Fitting an antibody to the ubiquitin-like domain of DDI1 homolog 2

A surface that mixes leucines with acidic and basic side chains poses an awkward problem: a binder must cover the greasy parts without stranding nearby charges away from water. Here that surface belonged to the ubiquitin-like domain of zebrafish Protein DDI1 homolog 2, and the binder was an antibody Fv. All structures and binding effects described here were computed, and none was measured.

Target sequence: MLLTVFCAPRDRSETTFALDVSPELELRDFLALCELESGIPAGEIQIIYAEQPLQDPTRALGNYGLKDGDVLVLRQAERLR

Starting antibody: VH: EVQLVQSGAEVKKPGASVKVSCKASGYTFTDYYMYWVRQAPGQGLEWIGEIYPPDGTTNFNEKFKSRATLTVDTSTSTAYLELSSLRSEDTAVYYCARLKGDSYWGQGTLVTVSS VL: DIQMTQSPSSLSASVGDRVTITCKASQNIHSLLAWFQQKPGKAPKGLIRSASRLESGVPSRFSGSGSGTDFTLTISSLQPEDFATYYCQQFSIGSKTFGQGTKVEIK

Residues are numbered sequentially along each chain. Antibody positions are marked heavy or light, and the rest belong to the target.

The first design combined heavy Thr30Gln with heavy Gly101Leu, and the modelled interface deteriorated sharply. Heavy Thr30 had made a backbone hydrogen bond with Arg79, while heavy Gly101, in CDR-H3, had bonded backbone to backbone with Leu36. No reliable pose remained. Such a close approach may leave little room for a side chain, though neither swap was tested alone.

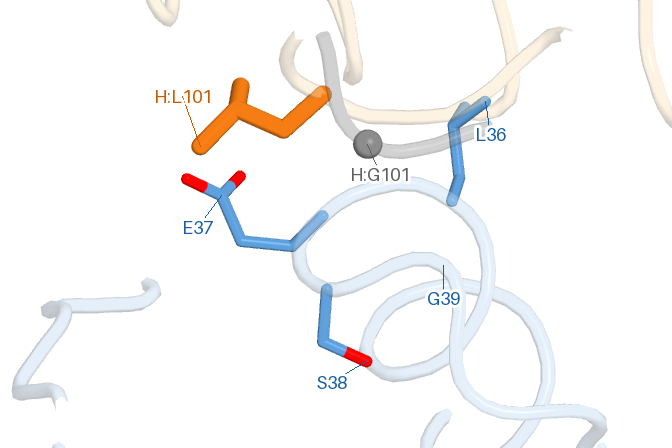
Heavy Gly101Leu is overlaid on the earlier pose, with the old residue gray, the new orange, and target Leu36 through Gly39 blue. Dashes in these pictures mark polar contacts in a single prediction; only those that persist from model to model count as bonds in the text.

Heavy Tyr52Trp with light Phe91Tyr was predicted to be severely damaging. Heavy Tyr52 had rested against Pro41 and hydrogen-bonded to Glu44, and light Phe91 had covered Leu36. The variant could not be placed confidently, perhaps because the larger ring crowded its site or the added hydroxyl suited leucine poorly.

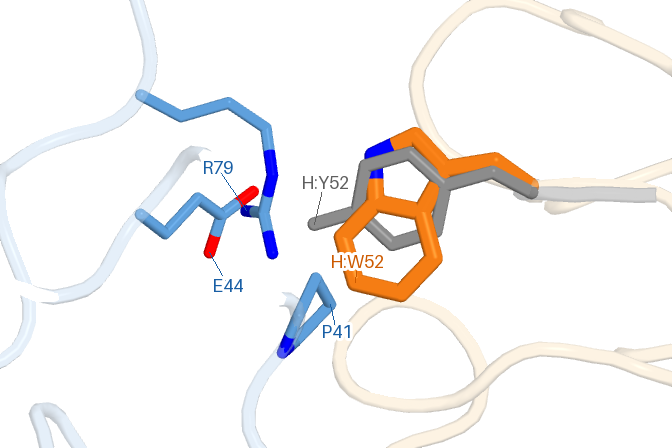
Heavy Tyr52Trp is overlaid on the earlier pose near Pro41, Glu44 and Arg79.

Pairing heavy Lys100Gly with light His30Glu made the modelled interface far worse, leaving no dependable pose. Glycine removed the side chain that had lain along Leu36 and formed a salt bridge with Glu35. Light His30 had touched Leu25 and hydrogen-bonded to Asp29, an acid that would probably repel glutamate.

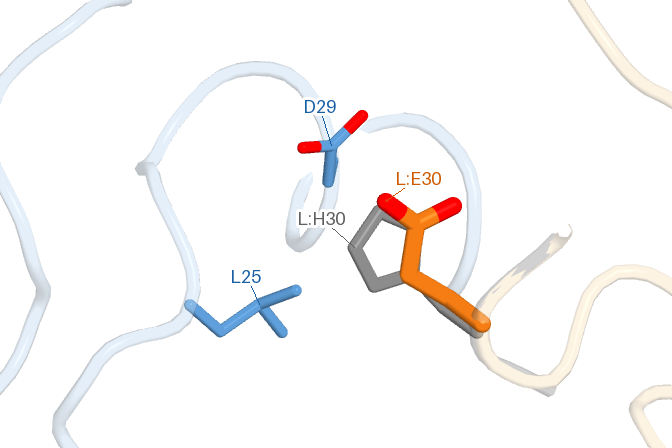
Light His30Glu is superimposed on the earlier pose beside Leu25 and Asp29.

Heavy Pro54Asp, in CDR-H2, was predicted to be advantageous. Proline had simply leaned against Arg79, whereas aspartate formed a salt bridge with it. That pairing, or the loop's release from proline's rigidity, apparently outweighed the nearby negative charge of Glu44. This became the working design.

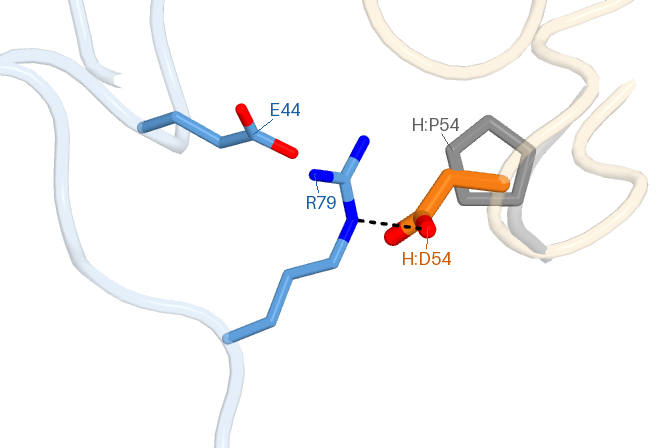
Heavy Pro54Asp is shown with Glu44 and Arg79.

With heavy Lys100Tyr alone, the modelled interface deteriorated greatly and the pose became uncertain. Tyrosine offers surface for packing against Leu36 but no charge for Glu35, suggesting that lysine's positive tip or slender shape mattered.

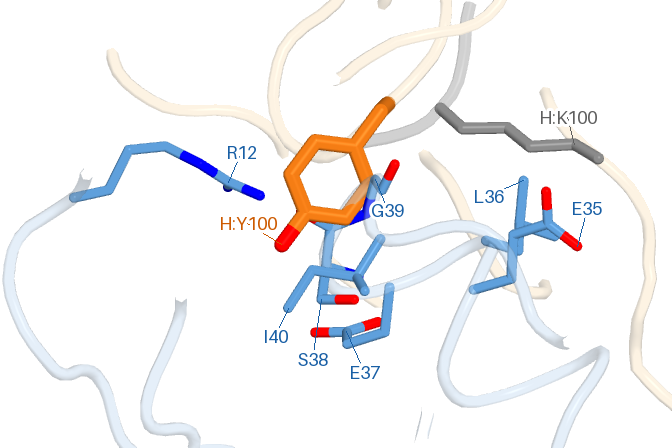
Heavy Lys100Tyr is overlaid on the earlier pose near Arg12 and Glu35 through Ile40.

Light Ser31Thr with light Arg53Asn was predicted to be tolerated, with no clear gain. Threonine, like serine, only grazed Leu33 and Leu36. Asparagine replaced a salt bridge to Glu37 with a hydrogen bond and lost a bond to the Ala18 backbone. Light Ser50 gained packing against Glu37, while light Arg49 lost its bond to that residue's backbone. The changes seemed to balance, and neither swap was kept.

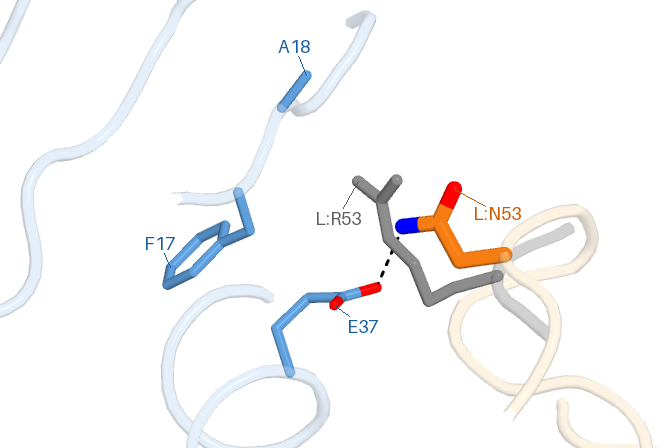
Light Arg53Asn appears beside Phe17, Ala18 and Glu37.

Heavy Thr30Ala with heavy Asp31Trp left the modelled interface about as good as before. Alanine gave up a hydrogen bond to Arg79. Tryptophan sacrificed salt bridges to Arg10 and Arg79, but packed against Arg10 and Asp11 and removed a like charge beside the latter. Heavy Thr28 and heavy Tyr32 also gained hydrogen bonds to Asp11. This apparently even trade was not carried forward.

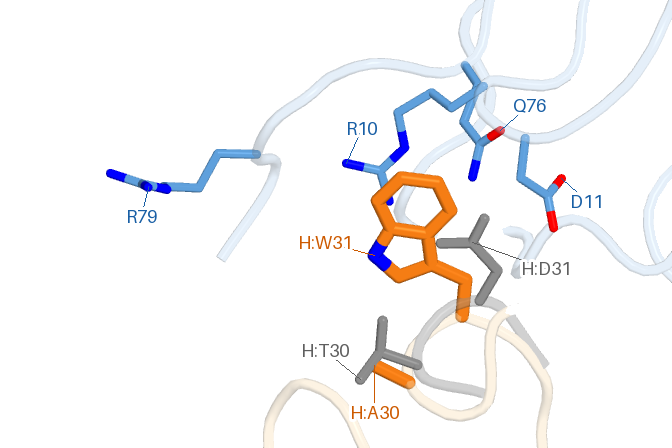
Heavy Asp31Trp and Thr30Ala are shown with Arg10, Asp11, Gln76 and Arg79.

Light Ser31Arg with light Arg49His was strongly damaging in the prediction, and no convincing pose emerged. Light Arg49, a framework residue, had held Glu37 through a salt bridge and a bond to its backbone. Histidine is shorter and mostly neutral, while the incoming arginine may have brought unwelcome bulk and charge beside Leu33 and Leu36.

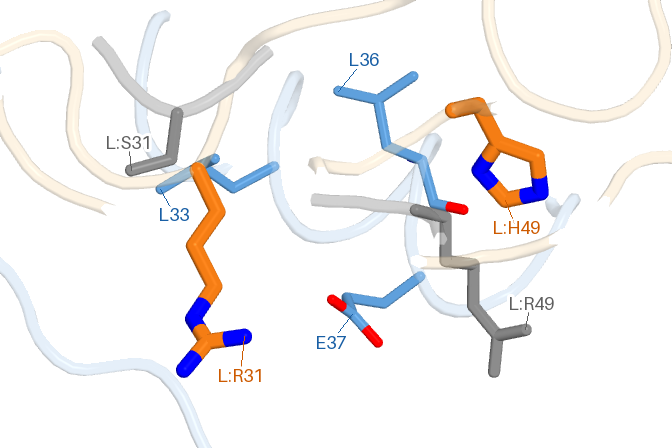
Light Arg49His and Ser31Arg appear with Leu33, Leu36 and Glu37.

After heavy Tyr32Asp and light His30Tyr, the modelled interface deteriorated badly. Heavy Tyr32 had lain against Arg12 and Gly39 and hydrogen-bonded to the arginine. Aspartate probably could not replace that broad contact, and tyrosine may have been too long for histidine's place beside Asp29. Without a trustworthy pose, the cause stayed open.

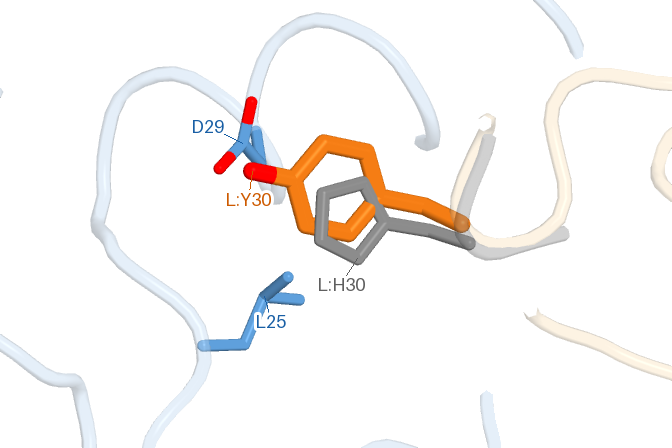
Light His30Tyr is overlaid on the earlier pose beside Leu25 and Asp29.

Light Arg49Ser with light Phe91Leu was predicted to be highly damaging, leaving the antibody without a settled position. Serine lacked the reach and charge that had engaged Glu37. Leucine remained hydrophobic, but may have covered Leu36 less well than the flat ring.

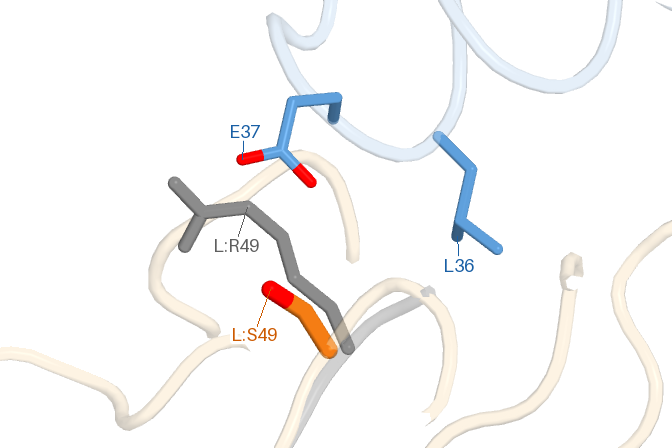
Light Arg49Ser is superimposed on the earlier pose near Leu36 and Glu37.

Heavy Asp31Gly with heavy Asp54Ser improved the modelled interface. The salt bridges from these positions to Arg10 and Arg79 disappeared: glycine only brushed the target, and serine made no lasting contact. However, the aspartates had also sat near Asp11 and Glu44, respectively. Relief from that repulsion, with new packing of heavy Tyr52 against Arg79, may have outweighed the losses. Both swaps entered the working design.

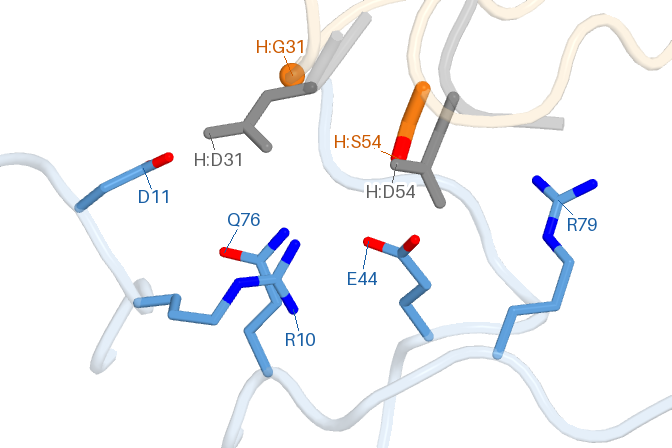
Heavy Asp31Gly and Asp54Ser are shown with Arg10, Asp11, Glu44 and Arg79.

Combining heavy Tyr52Phe with light Leu32Gly caused a large deterioration in the modelled interface, with no reliable pose. Phenylalanine lacked the hydroxyl for bonding to Glu44. Glycine removed a side chain that had contacted target Ala32, Leu33 and Leu36, probably uncovering a hydrophobic stretch of helix.

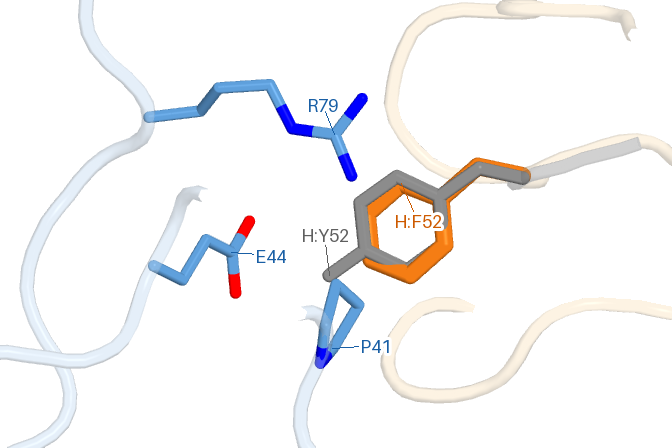
Heavy Tyr52Phe is overlaid on the earlier pose near Pro41, Glu44 and Arg79.

Heavy Gly31Asp with heavy Gly101Tyr was predicted to be very damaging. The antibody shifted, and tyrosine lay against Glu26, Arg28 and Asp29, hydrogen-bonding to the last, in place of glycine's backbone bond to Leu36. The restored aspartate found no steady partner, and heavy Asp55 lost a salt bridge to Arg79. Crowding at heavy position 101 was a plausible cause.

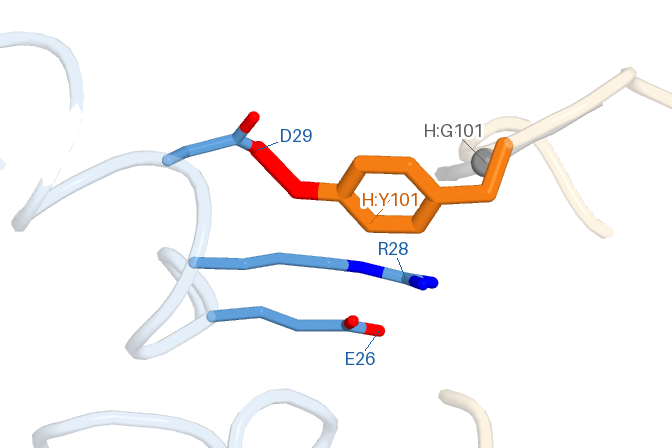
Heavy Gly101Tyr appears near Glu26, Arg28 and Asp29, with the old binder overlaid on the new pose.

On its own, heavy Lys100Phe made the modelled interface much worse and left the pose unresolved. Like tyrosine, phenylalanine could not form the salt bridge to Glu35. Together, the two single swaps suggested that an aromatic ring was a poor substitute for a flexible, charged chain here.

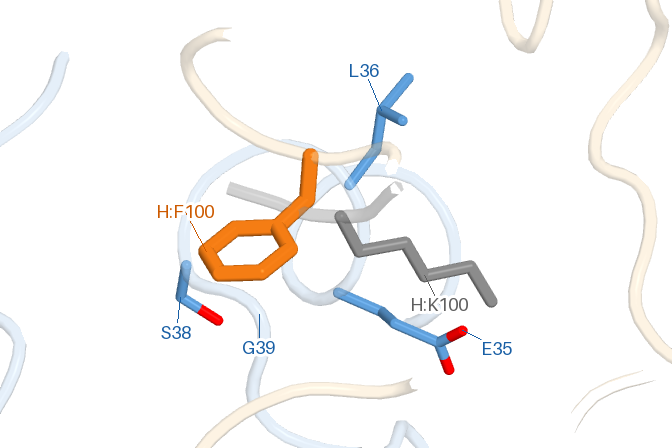
Heavy Lys100Phe is shown with Glu35, Leu36, Ser38 and Gly39.

Heavy Tyr32Trp with light Arg49Lys was predicted to be advantageous. Tryptophan lost tyrosine's hydrogen bond to Arg12 but spread across Ser38 as well as Arg12 and Gly39. Lysine gave up Glu37 and settled against Leu36. Heavy Thr28 and heavy Tyr33 gained packing against Arg12 and Glu35, respectively, while heavy Tyr52 let go of Glu44 and Arg79, and heavy Asp55 came near the like charge of Glu44. Broader packing may have paid for the lost polar bonds, and both swaps joined the working design.

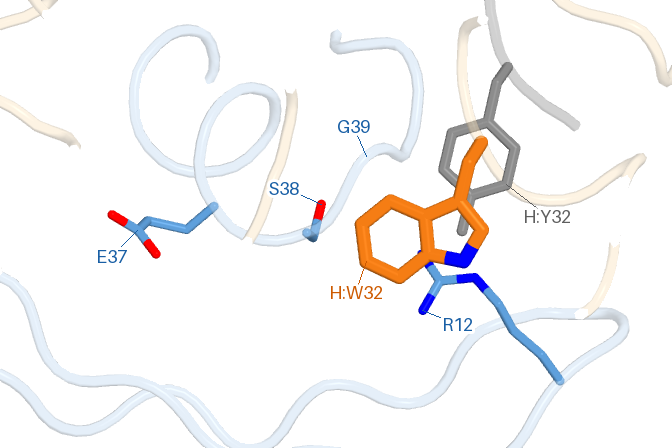
Heavy Tyr32Trp appears beside Arg12, Glu37, Ser38 and Gly39.

With light His30Met and light Leu32Lys, the modelled interface deteriorated steeply, and no credible pose was found. Methionine could not reproduce histidine's hydrogen bond to Asp29, and lysine probably put a charge against the nonpolar surface of target Ala32, Leu33 and Leu36.

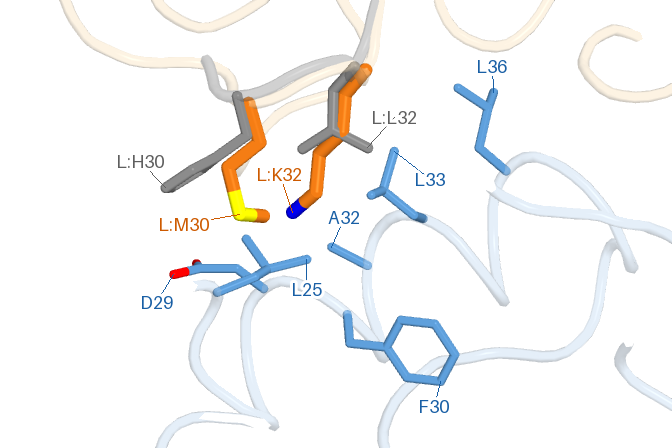
Light Leu32Lys and His30Met are overlaid on the earlier pose near target Leu25, Asp29, Ala32, Leu33 and Leu36.

Heavy Trp32Glu with light Phe91Met was predicted to be severely damaging. Glutamate formed a salt bridge with Arg12 and methionine still touched Leu36, but the ring's packing across Arg12, Ser38 and Gly39 was gone. A matching charge apparently could not make up for losing aromatic surface at one or both positions.

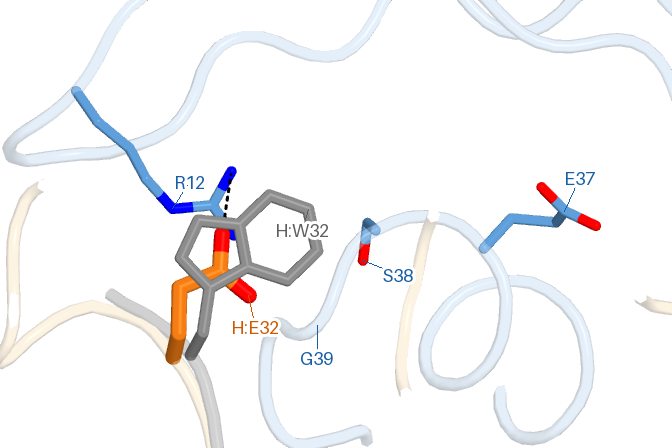
Heavy Trp32Glu is shown with Arg12, Glu37, Ser38 and Gly39.

Heavy Tyr52Leu with light Lys49Thr greatly worsened the modelled interface, leaving its geometry uncertain. In the working design, heavy Tyr52 had covered Pro41 and hydrogen-bonded to Gln76. Leucine had neither ring nor hydroxyl, and threonine was probably too short to reach Leu36 as lysine had.

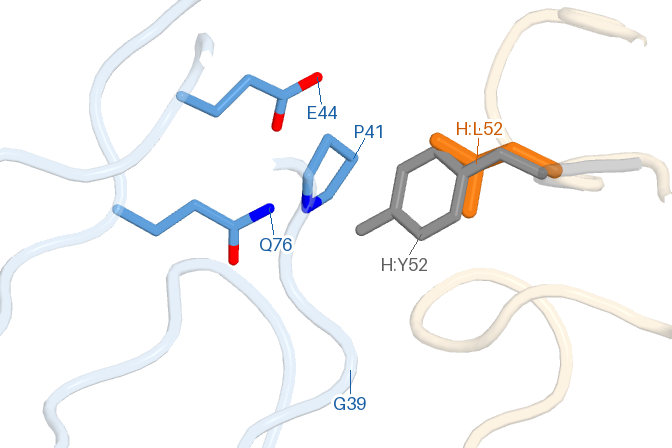
Heavy Tyr52Leu is superimposed on the earlier pose near Gly39, Pro41, Glu44 and Gln76.

The best design overall carried heavy Asp31Gly, heavy Tyr32Trp, heavy Pro54Ser (by way of aspartate) and light Arg49Lys. Its interface was confidently modelled and predicted to be far better than the starting one.

Final antibody: VH: EVQLVQSGAEVKKPGASVKVSCKASGYTFTGWYMYWVRQAPGQGLEWIGEIYPSDGTTNFNEKFKSRATLTVDTSTSTAYLELSSLRSEDTAVYYCARLKGDSYWGQGTLVTVSS VL: DIQMTQSPSSLSASVGDRVTITCKASQNIHSLLAWFQQKPGKAPKGLIKSASRLESGVPSRFSGSGSGTDFTLTISSLQPEDFATYYCQQFSIGSKTFGQGTKVEIK

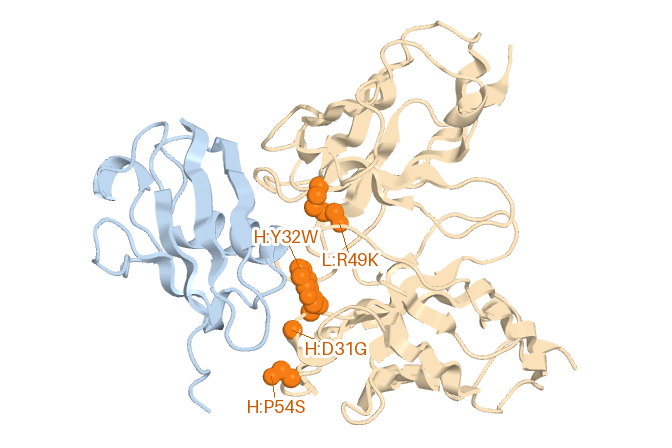
The final complex shows the target in pale blue, the antibody in pale orange and the changed side chains as orange spheres.

The predictions favored a binder that enclosed target Leu36 with hydrophobic light Leu32, aromatic light Phe91 and a long, basic side chain at light position 49. In CDR-H3 they favored heavy Lys100 to pair with Glu35 and heavy Gly101 for a close backbone approach. Around this center, the preferred arrangement put a broad ring at heavy position 32 against Arg12, heavy Tyr33 and Tyr52 over Pro41, and light His30 beside Asp29. Apart from heavy Lys100, these preferences rested on paired swaps or on contacts alone.

Heavy positions 30, 31 and 54 and light position 53 were more forgiving, and small neutral residues at heavy 31 and 54 together did better than acids facing mixed charges. The predictions argued against bulk at heavy 101, rings at heavy 100, acids at heavy 32, and a gap or charge at light 32.